User: The target is topoisomerase II from Gammaproteobacteria, possibly just one domain, and the binder is a nanobody.

Target: MTTLRIRLELSPAQCLAYYRGVKQAVVARAEDGRTVRFPASELRRFVTPAGVHGSFELRYDDNNKLVSLRRLA

Starting nanobody: QVQLQESGGGLVQAGGSLRLSCAASGNVSNIVAMGWYRQAPGKERELVASIDREGSTTYADSVKGRFTISRDNAKNTVYLQMNSLKPEDTAVYYCAALYDDSSGDPDDDYGATVYWGQGTQVTVSS

In silico complex, binder last:
């Protein structure tokens, strides 16, 4: 089980690209410097009028499969 | 093309309740998400609660368990039920809507527009 933290600062326009399905994956930099990729569908429930902002936790199993994405703050 | 009208603010004692309403009018079919933001004097505007077209909700940590956002699709209206109010909840509360402008420039910026209401004052006395 691997846990990574990322900071997201997505504009409303960037969120609409994910919400409409135009972009399928989110690529972000974790706090430890690793580049992470996860399905954009995982962000749809966090969309607000001003976009997506905050810190998020990603958890991966031992096969590098995403187990969860949750908002920290 | 979209107008947002807030109502329901006012003065209330700590521990009390208020219900805010935000009615959307105009071209409402392309609204993707609606929500409530607040701004206290000397502070930046912050998210309070949001609800998307599919009903998924987001809350600020400071209001979880006390505030509930809901929507009435027939009236194109979102509500914020505010319970157990505290003096630190005192702020101007703004309704916001994310509009998917499919008639914009879809190649580069996807036509996003954010509409804001005029604001409604909520004052919680100790």
């Amino acid at each position: 089980m691997t846990t990574l933290r990322i900071r997201l600062e997505l504009s409303p326009a960037q969120c609409l690209a994910y919400y409409r399905g135009v972009k399928q994956a989110v690529v972000a930099r974790a706090e430890d410097g690793r580049t992470v990729r996860f399905p954009a569908s995982e962000l749809r429930r966090f969309v607000t009028p001003a976009g997506v902002h905050g810190s998020f936790e990603l958890r991966y199993d031992d096969n590098n499969k995403l187990v969860s994405l949750r908002r920290l703050a | 093309q979209v107008q947002l009208q807030e109502s329901g603010g006012g003065l209330v004692q700590a521990g009390g309740s208020l219900r805010l309403s935000c009615a959307a009018s105009g071209n409402v079919s392309n609204i993707v998400a609606m929500g409530w933001y607040r701004q206290a004097p000397g502070k930046e505007r912050e998210l309070v609660a949001s609800i998307d077209r599919e009903g998924s909700t987001t809350y600020a940590d400071s209001v979880k368990g006390r505030f509930t956002i809901s929507r009435d699709n027939a009236k194109n209206t979102v509500y914020l039920q505010m319970n157990s109010l505290k003096p630190e909840d005192t702020a101007v509360y703004y309704c916001a809507a994310l509009y998917d402008d499919s008639s914009g420039d879809p190649d580069d910026d996807y036509g996003a527009t954010v509409y804001w209401g005029q604001g409604t004052q909520v004052t919680v006395s100790s």

Where is the site?

Expert: It spans the target's helical residues P12, A13, L16, Y19, R20 and R44 to F46, the loop from V47 to A50, and strand residues R71 to A73. Numbering runs sequentially along each chain, without an antibody scheme. All structures and binding effects here are computed, not measured.

User: Is the nanobody variant R53I/Y110S likely to gain or lose affinity?

Expert: Likely neither, so the starting design remains the running best. Binder R53 only grazes target Y19, while Y110 in CDR3 rests on target A17 and V22. The variant cannot be placed reliably, which leaves the tie uncertain.

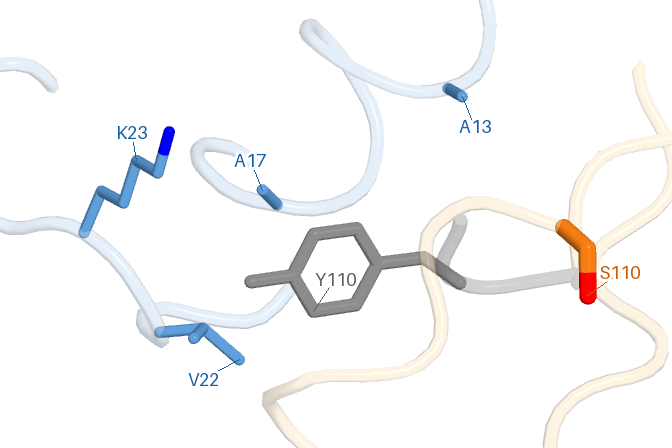
Y110S is overlaid on the earlier pose near target A17 and V22, with the old side chain gray, the new one orange and target residues blue. Dashes in these pictures mark polar contacts in a single prediction; the description keeps to bonds found in a majority of the models.

User: What does D52E/S56N do to binding?

Expert: It is predicted to strengthen binding and becomes the running best. In CDR2, D52 scarcely reaches target R44 and R45, whereas the longer E52 lies against both and hydrogen-bonds to target Y19. N56 keeps serine's contact with R45, and binder A33 gains target T48. Glutamate's reach toward a basic patch plausibly helps, though neither change is isolated.

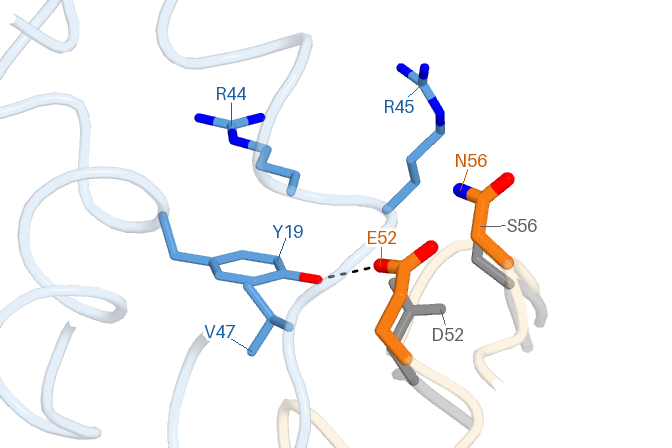
D52E/S56N is shown with target Y19, R44, R45 and V47.

User: Does V32I/P106Q improve complementarity?

Expert: No, predicted binding is about unchanged, and neither change is kept. In CDR1, isoleucine meets target L16 and Y19 just as valine does, while binder L98 loses L16. Position 106 makes no lasting contact either way.

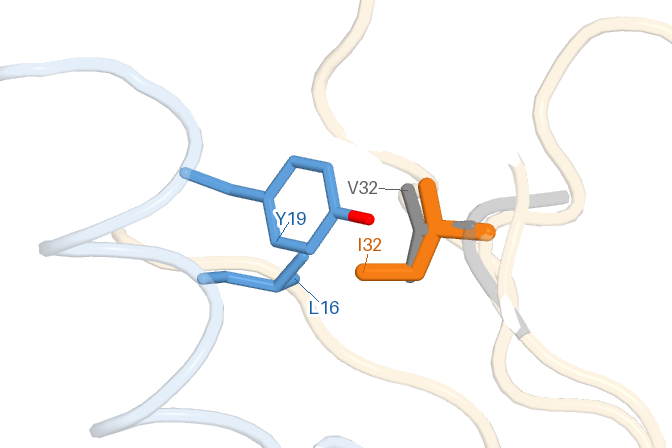
V32I is shown with target L16 and Y19.

User: Should A96G/L98F gain or lose affinity?

Expert: It is likely to lose a great deal. In the running best's CDR3, A96 touches target P49, and L98 fits against target P12, L16 and P49. The variant has no dependable pose. Glycine removes a methyl group and phenylalanine adds a rigid ring, so either could spoil a close fit.

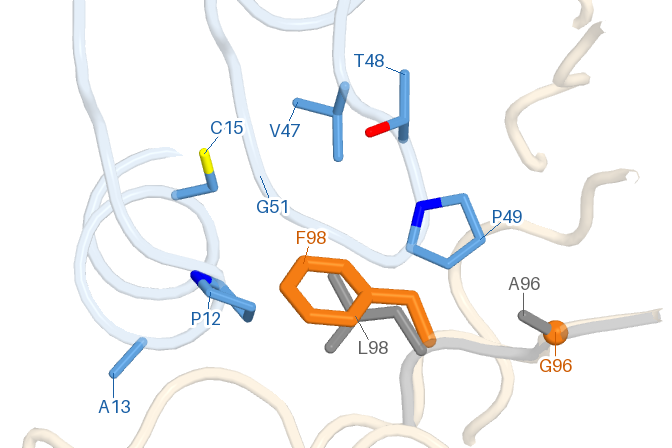
A96G/L98F is overlaid on the earlier pose near target P12 and P49.

User: How does N56S/A96T affect binding?

Expert: It weakens predicted binding and gives no reliable pose. Serine undoes the earlier change beside target R45, while threonine puts a branched, polar group where alanine meets target P49. Either could be responsible.

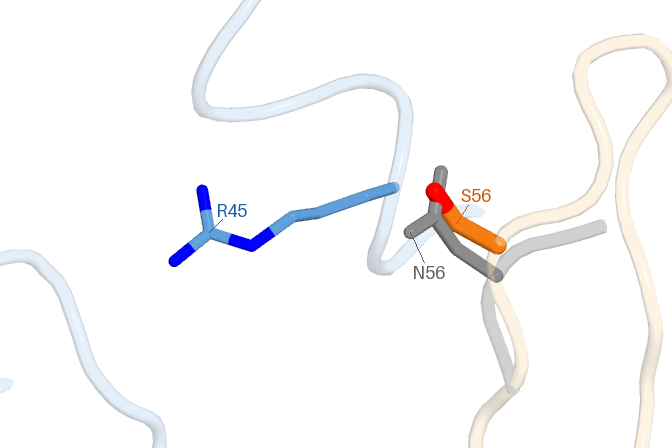
N56S is shown with target R45.

User: Does S50Y/E52K fit the interface better?

Expert: No, predicted binding is far worse, and the pose is uncertain. Binder S50 sits against target T48, where tyrosine may lack room. Lysine replaces the glutamate bonded to target Y19 and would bring positive charge toward target R44 and R45.

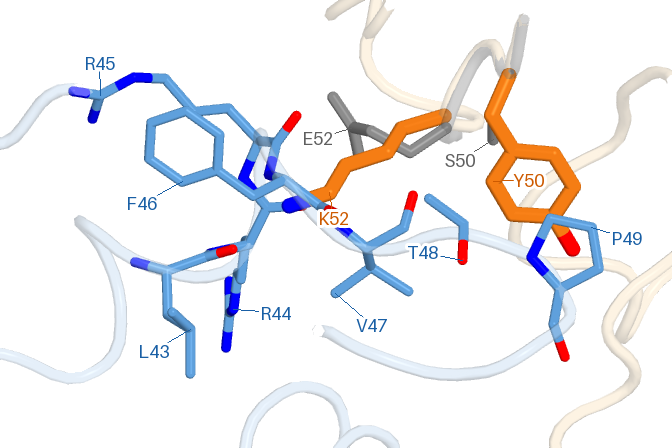
S50Y/E52K is overlaid on the earlier pose near target R44, R45 and T48.

User: Is E52A/D108R likely to gain or lose affinity?

Expert: Likely to lose it, and no trustworthy pose emerges. Binder D108 has no stable contact to give up, which points tentatively to position 52. Alanine lacks glutamate's charge, its reach to target R44 and R45, and its ability to bond with target Y19.

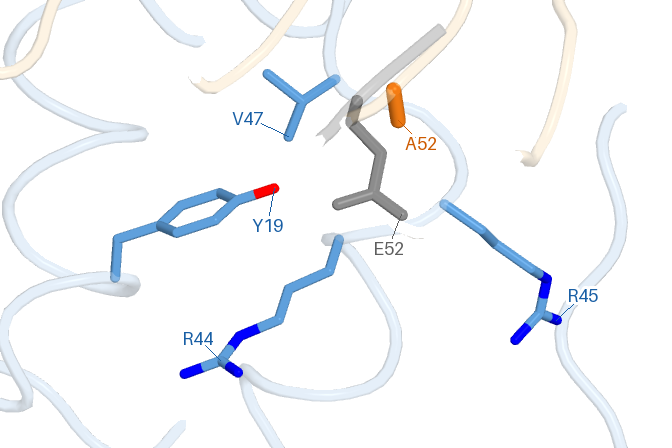
E52A is shown with target Y19, R44 and R45.

User: What does Y99K/V114T do to binding?

Expert: It strengthens binding in the model and becomes the running best. In CDR3, V114 touches target P12, whereas T114 lies against target P49 and hydrogen-bonds to its backbone. Binder T58 also gains target R71. Position 99 only brushes target L16 either way, so threonine, valine's shape with a hydroxyl, is the likelier contributor.

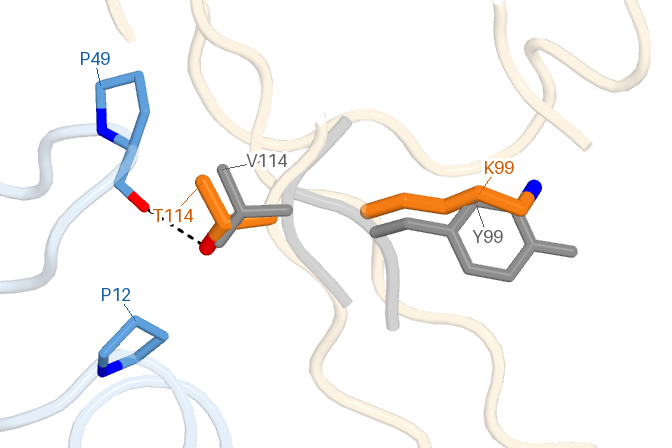
Y99K/V114T is shown with target P12 and P49.

User: Does A33Y/P106Y improve complementarity?

Expert: No, computed binding worsens sharply, with no settled pose. A33 in CDR1 nestles against target V47, T48 and P49, while binder P106 has no regular partner. Crowding of that target loop by Y33 is the more plausible cause.

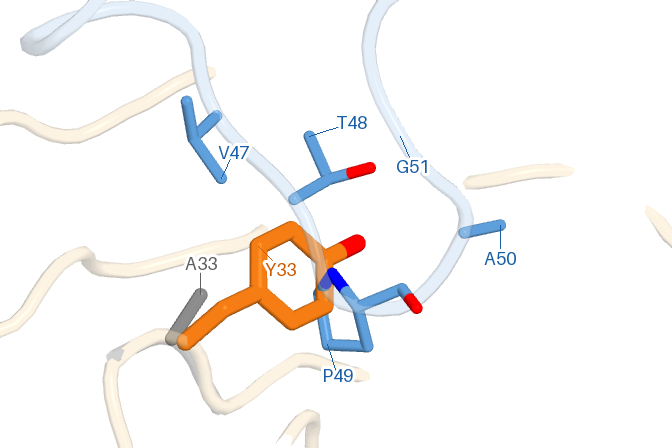
A33Y is overlaid on the earlier pose near target V47, T48 and P49.

User: Should D100L gain or lose affinity?

Expert: It is likely to gain, and becomes the running best. D100 in CDR3 touches target L16 and forms a salt bridge with target R20. Leucine gives up the bridge but lies against target C15, L16 and Y19, suggesting that this patch prefers a hydrophobic partner.

Other contacts shift too. The backbone of binder D101 bonds to R20, S102 meets Y19 and E52 reaches target V47. Binder A33 loses target P49, L98 loses L16, and framework Y37 loses its hydrogen bond to target T48.

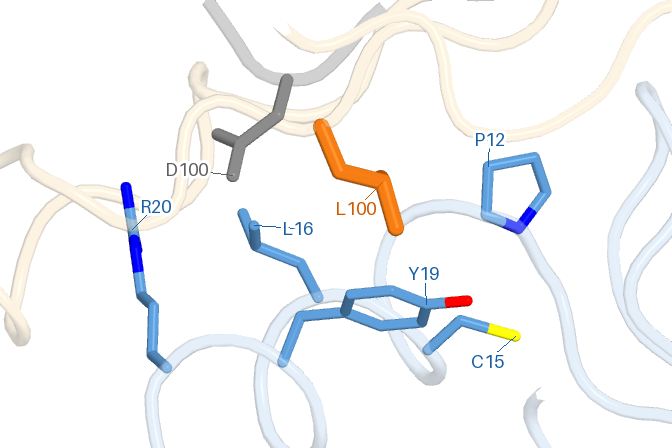
D100L is shown with target C15, L16, Y19 and R20.

User: What does L100I/Y110S do to binding?

Expert: It is expected to strengthen binding, giving a new running best. Isoleucine keeps target L16 and Y19 but drops C15, and binder Y37 regains its bond to target T48. Binder E52 loses target R44 and V47, and S102 leaves Y19. Position 110 now lacks a consistent contact with either side chain. These trades do not clearly explain the gain.

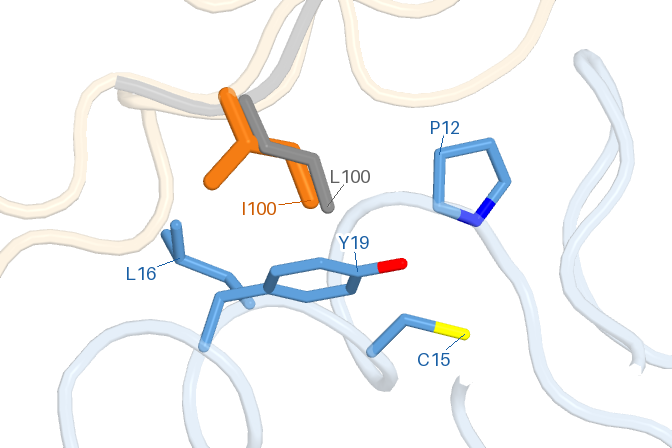
L100I is shown with target C15, L16 and Y19.

User: Does V32L/N56R improve the fit?

Expert: No, predicted binding worsens. Leucine keeps valine's contact with target Y19. Arginine still touches target R45, but puts like charges close together, a plausible penalty. Binder S102 also loses target R20.

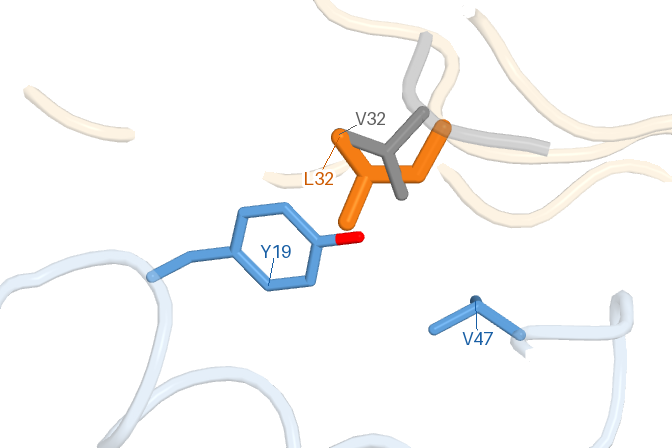
V32L is shown with target Y19 and V47.

User: Is S102M/S103G likely to gain or lose affinity?

Expert: Likely to gain, and it becomes the running best. In CDR3, S102 touches target R20, whereas M102 lies against target Y19, whose ring suits a flexible hydrophobic chain. S103 has no persistent contact, but the backbone of G103 bonds to R20, while binder D105 and D108 lose their backbone bonds to it. Either change could contribute.

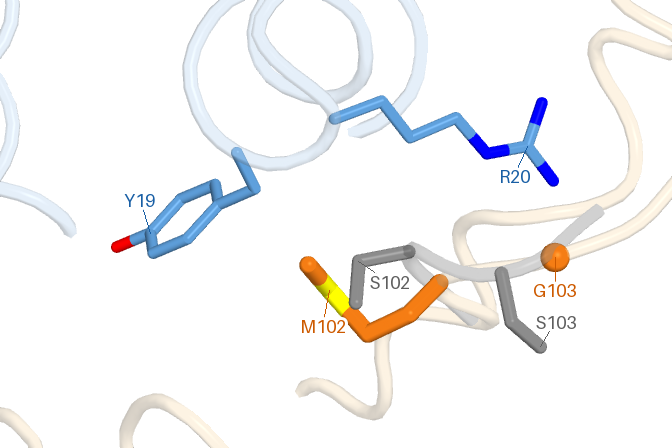
S102M/S103G is shown with target Y19 and R20.

User: How does G35F/N56Q affect binding?

Expert: It greatly weakens modelled binding and leaves the pose unresolved. Binder G35 lies just at the edge of target P49, perhaps with no space for a ring. Glutamine also lengthens the side chain facing target R45, so the cause is not isolated.

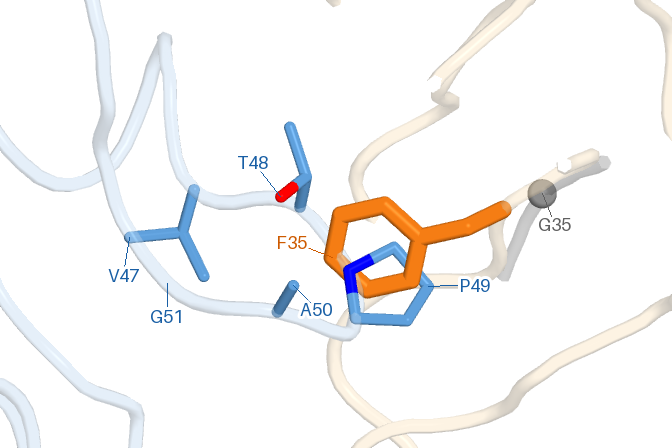
G35F is overlaid on the earlier pose near target T48, P49 and A50.

User: Does L98V/T114H improve complementarity?

Expert: No, predicted binding falls steeply, and the variant cannot be placed with confidence. Binder L98 spans target P12 and P49, which valine may be too short to do. Bulkier histidine may not reproduce threonine's hydrogen bond to the P49 backbone.

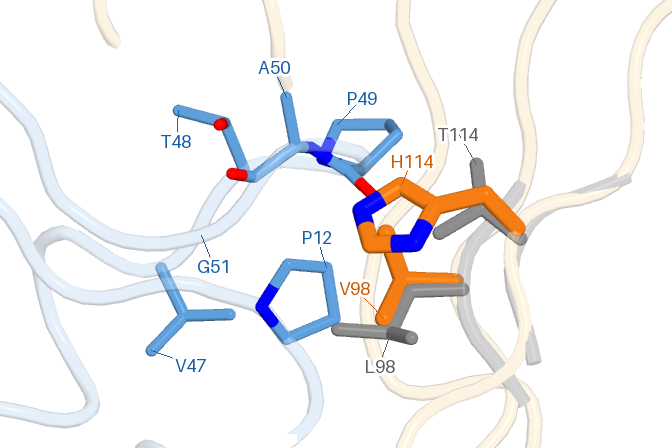
L98V/T114H is overlaid on the earlier pose near target P12 and P49.

User: Should V32W/N56Q gain or lose affinity?

Expert: It is likely to lose heavily. Yet W32 still touches target Y19 and Q56 still touches target R45, so the contacts do not explain the drop. Tryptophan's bulk may matter, but both variants carrying Q56 fare badly.

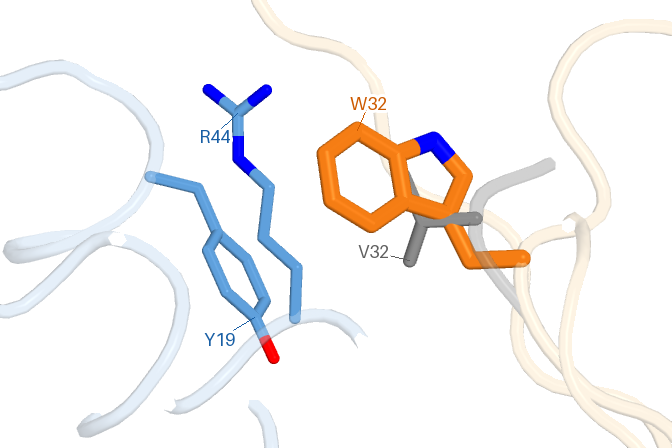
V32W is shown with target Y19 and R44.

User: What does A96V/D108Q do to binding?

Expert: It weakens predicted binding severely. V96 still meets target P49, and Q108 only skims target L16 and, like aspartate, R20. Binder L47 gains target T48, but binder Y37 loses its contact with P49 and its hydrogen bonds to T48 and the target A50 backbone. Valine may displace that loop. Glycine, threonine and valine at 96 all accompany losses, though always alongside another change.

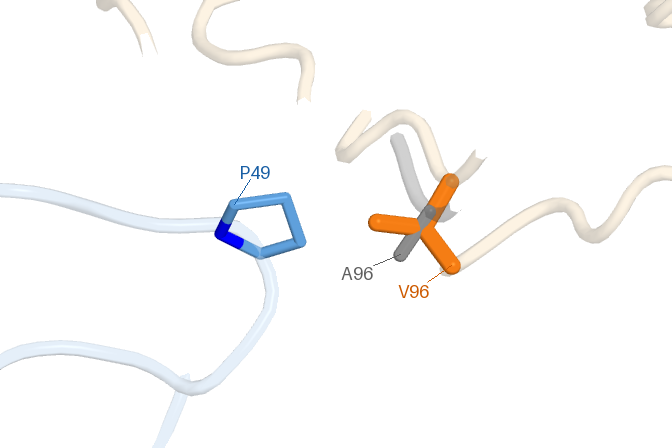
A96V is shown with target P49.

User: Does G35M/N56D fit the interface better?

Expert: No, computed binding is much worse, with no credible pose. Aspartate might seem a good replacement for asparagine beside target R45, but any benefit is hidden. Methionine, like phenylalanine earlier, may crowd target P49 where glycine leaves space.

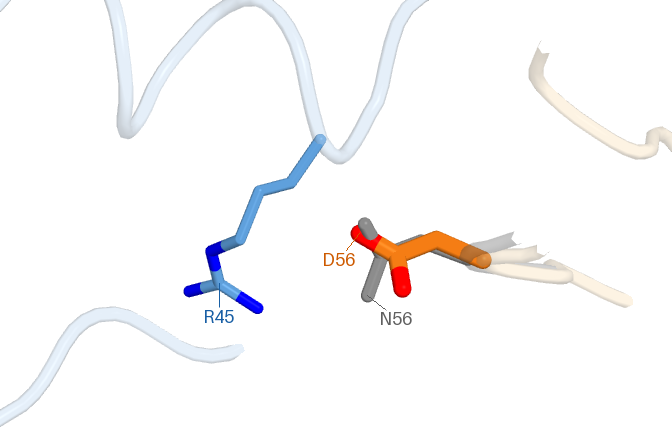
N56D is overlaid on the earlier pose near target R45.

User: Is S50G/G103S likely to gain or lose affinity?

Expert: Likely neither, and the running best stands. Binder position 50 loses target T48, but binder L47 picks it up. Serine at 103 loses the backbone bond to target R20, and binder D105 supplies one instead. Other residues seem able to cover both roles.

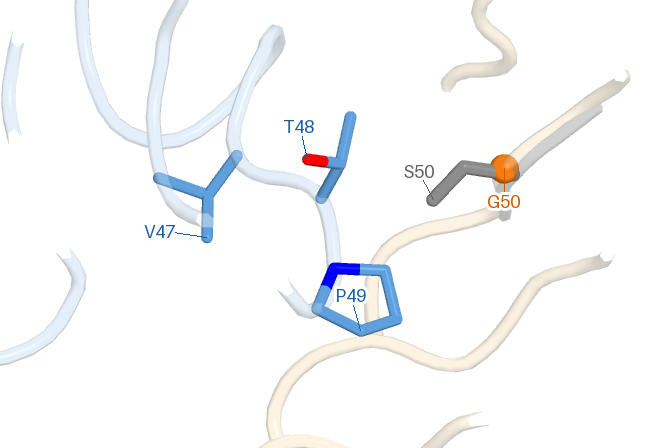
S50G is shown with target V47, T48 and P49.

User: Which design is best overall?

Expert: The one carrying D52E/S56N/Y99K/D100I/S102M/S103G/Y110S/V114T. It is predicted to bind far better than the start, with a confidently modelled interface.

Final nanobody: QVQLQESGGGLVQAGGSLRLSCAASGNVSNIVAMGWYRQAPGKERELVASIEREGNTTYADSVKGRFTISRDNAKNTVYLQMNSLKPEDTAVYYCAALKIDMGGDPDDDSGATTYWGQGTQVTVSS

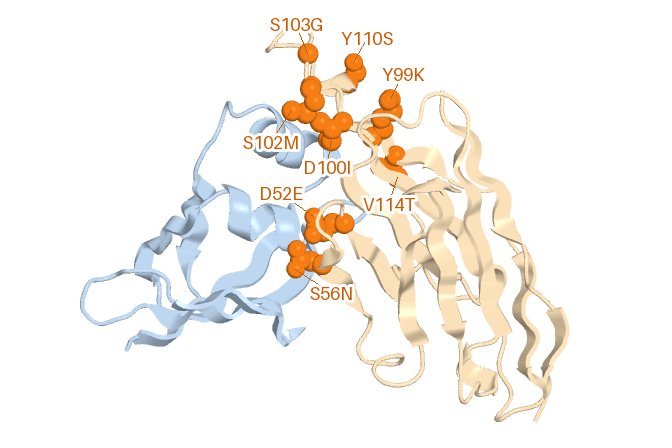
The final complex shows the target in pale blue and the binder in pale orange, with side chains that differ from the start as orange spheres.

User: What does this target want from a binder?

Expert: The predictions favor a close fit around the target loop from V47 to A50. That means small binder residues at 33, 35, 50 and 96, leucine at 98 spanning target P12 and P49, and hydrogen bonds from Y37 and T114 to the loop.

On target L16 and Y19, they favor hydrophobic side chains: isoleucine at binder position 100, supported by V32 and M102 against Y19. The clearest evidence is D100L, the only change made alone, where nonpolar contact appears to outweigh a salt bridge. Target R20 can take backbone hydrogen bonds from CDR3 instead.

Beside target R45, they favor binder E52 and N56, although glutamate's early bond to Y19 is absent from the final interface. They disfavor positive charge at those positions, added bulk at 33, 35, 50 or 96, and probably tryptophan at 32 or glutamine at 56. These cautions are inferences from paired changes.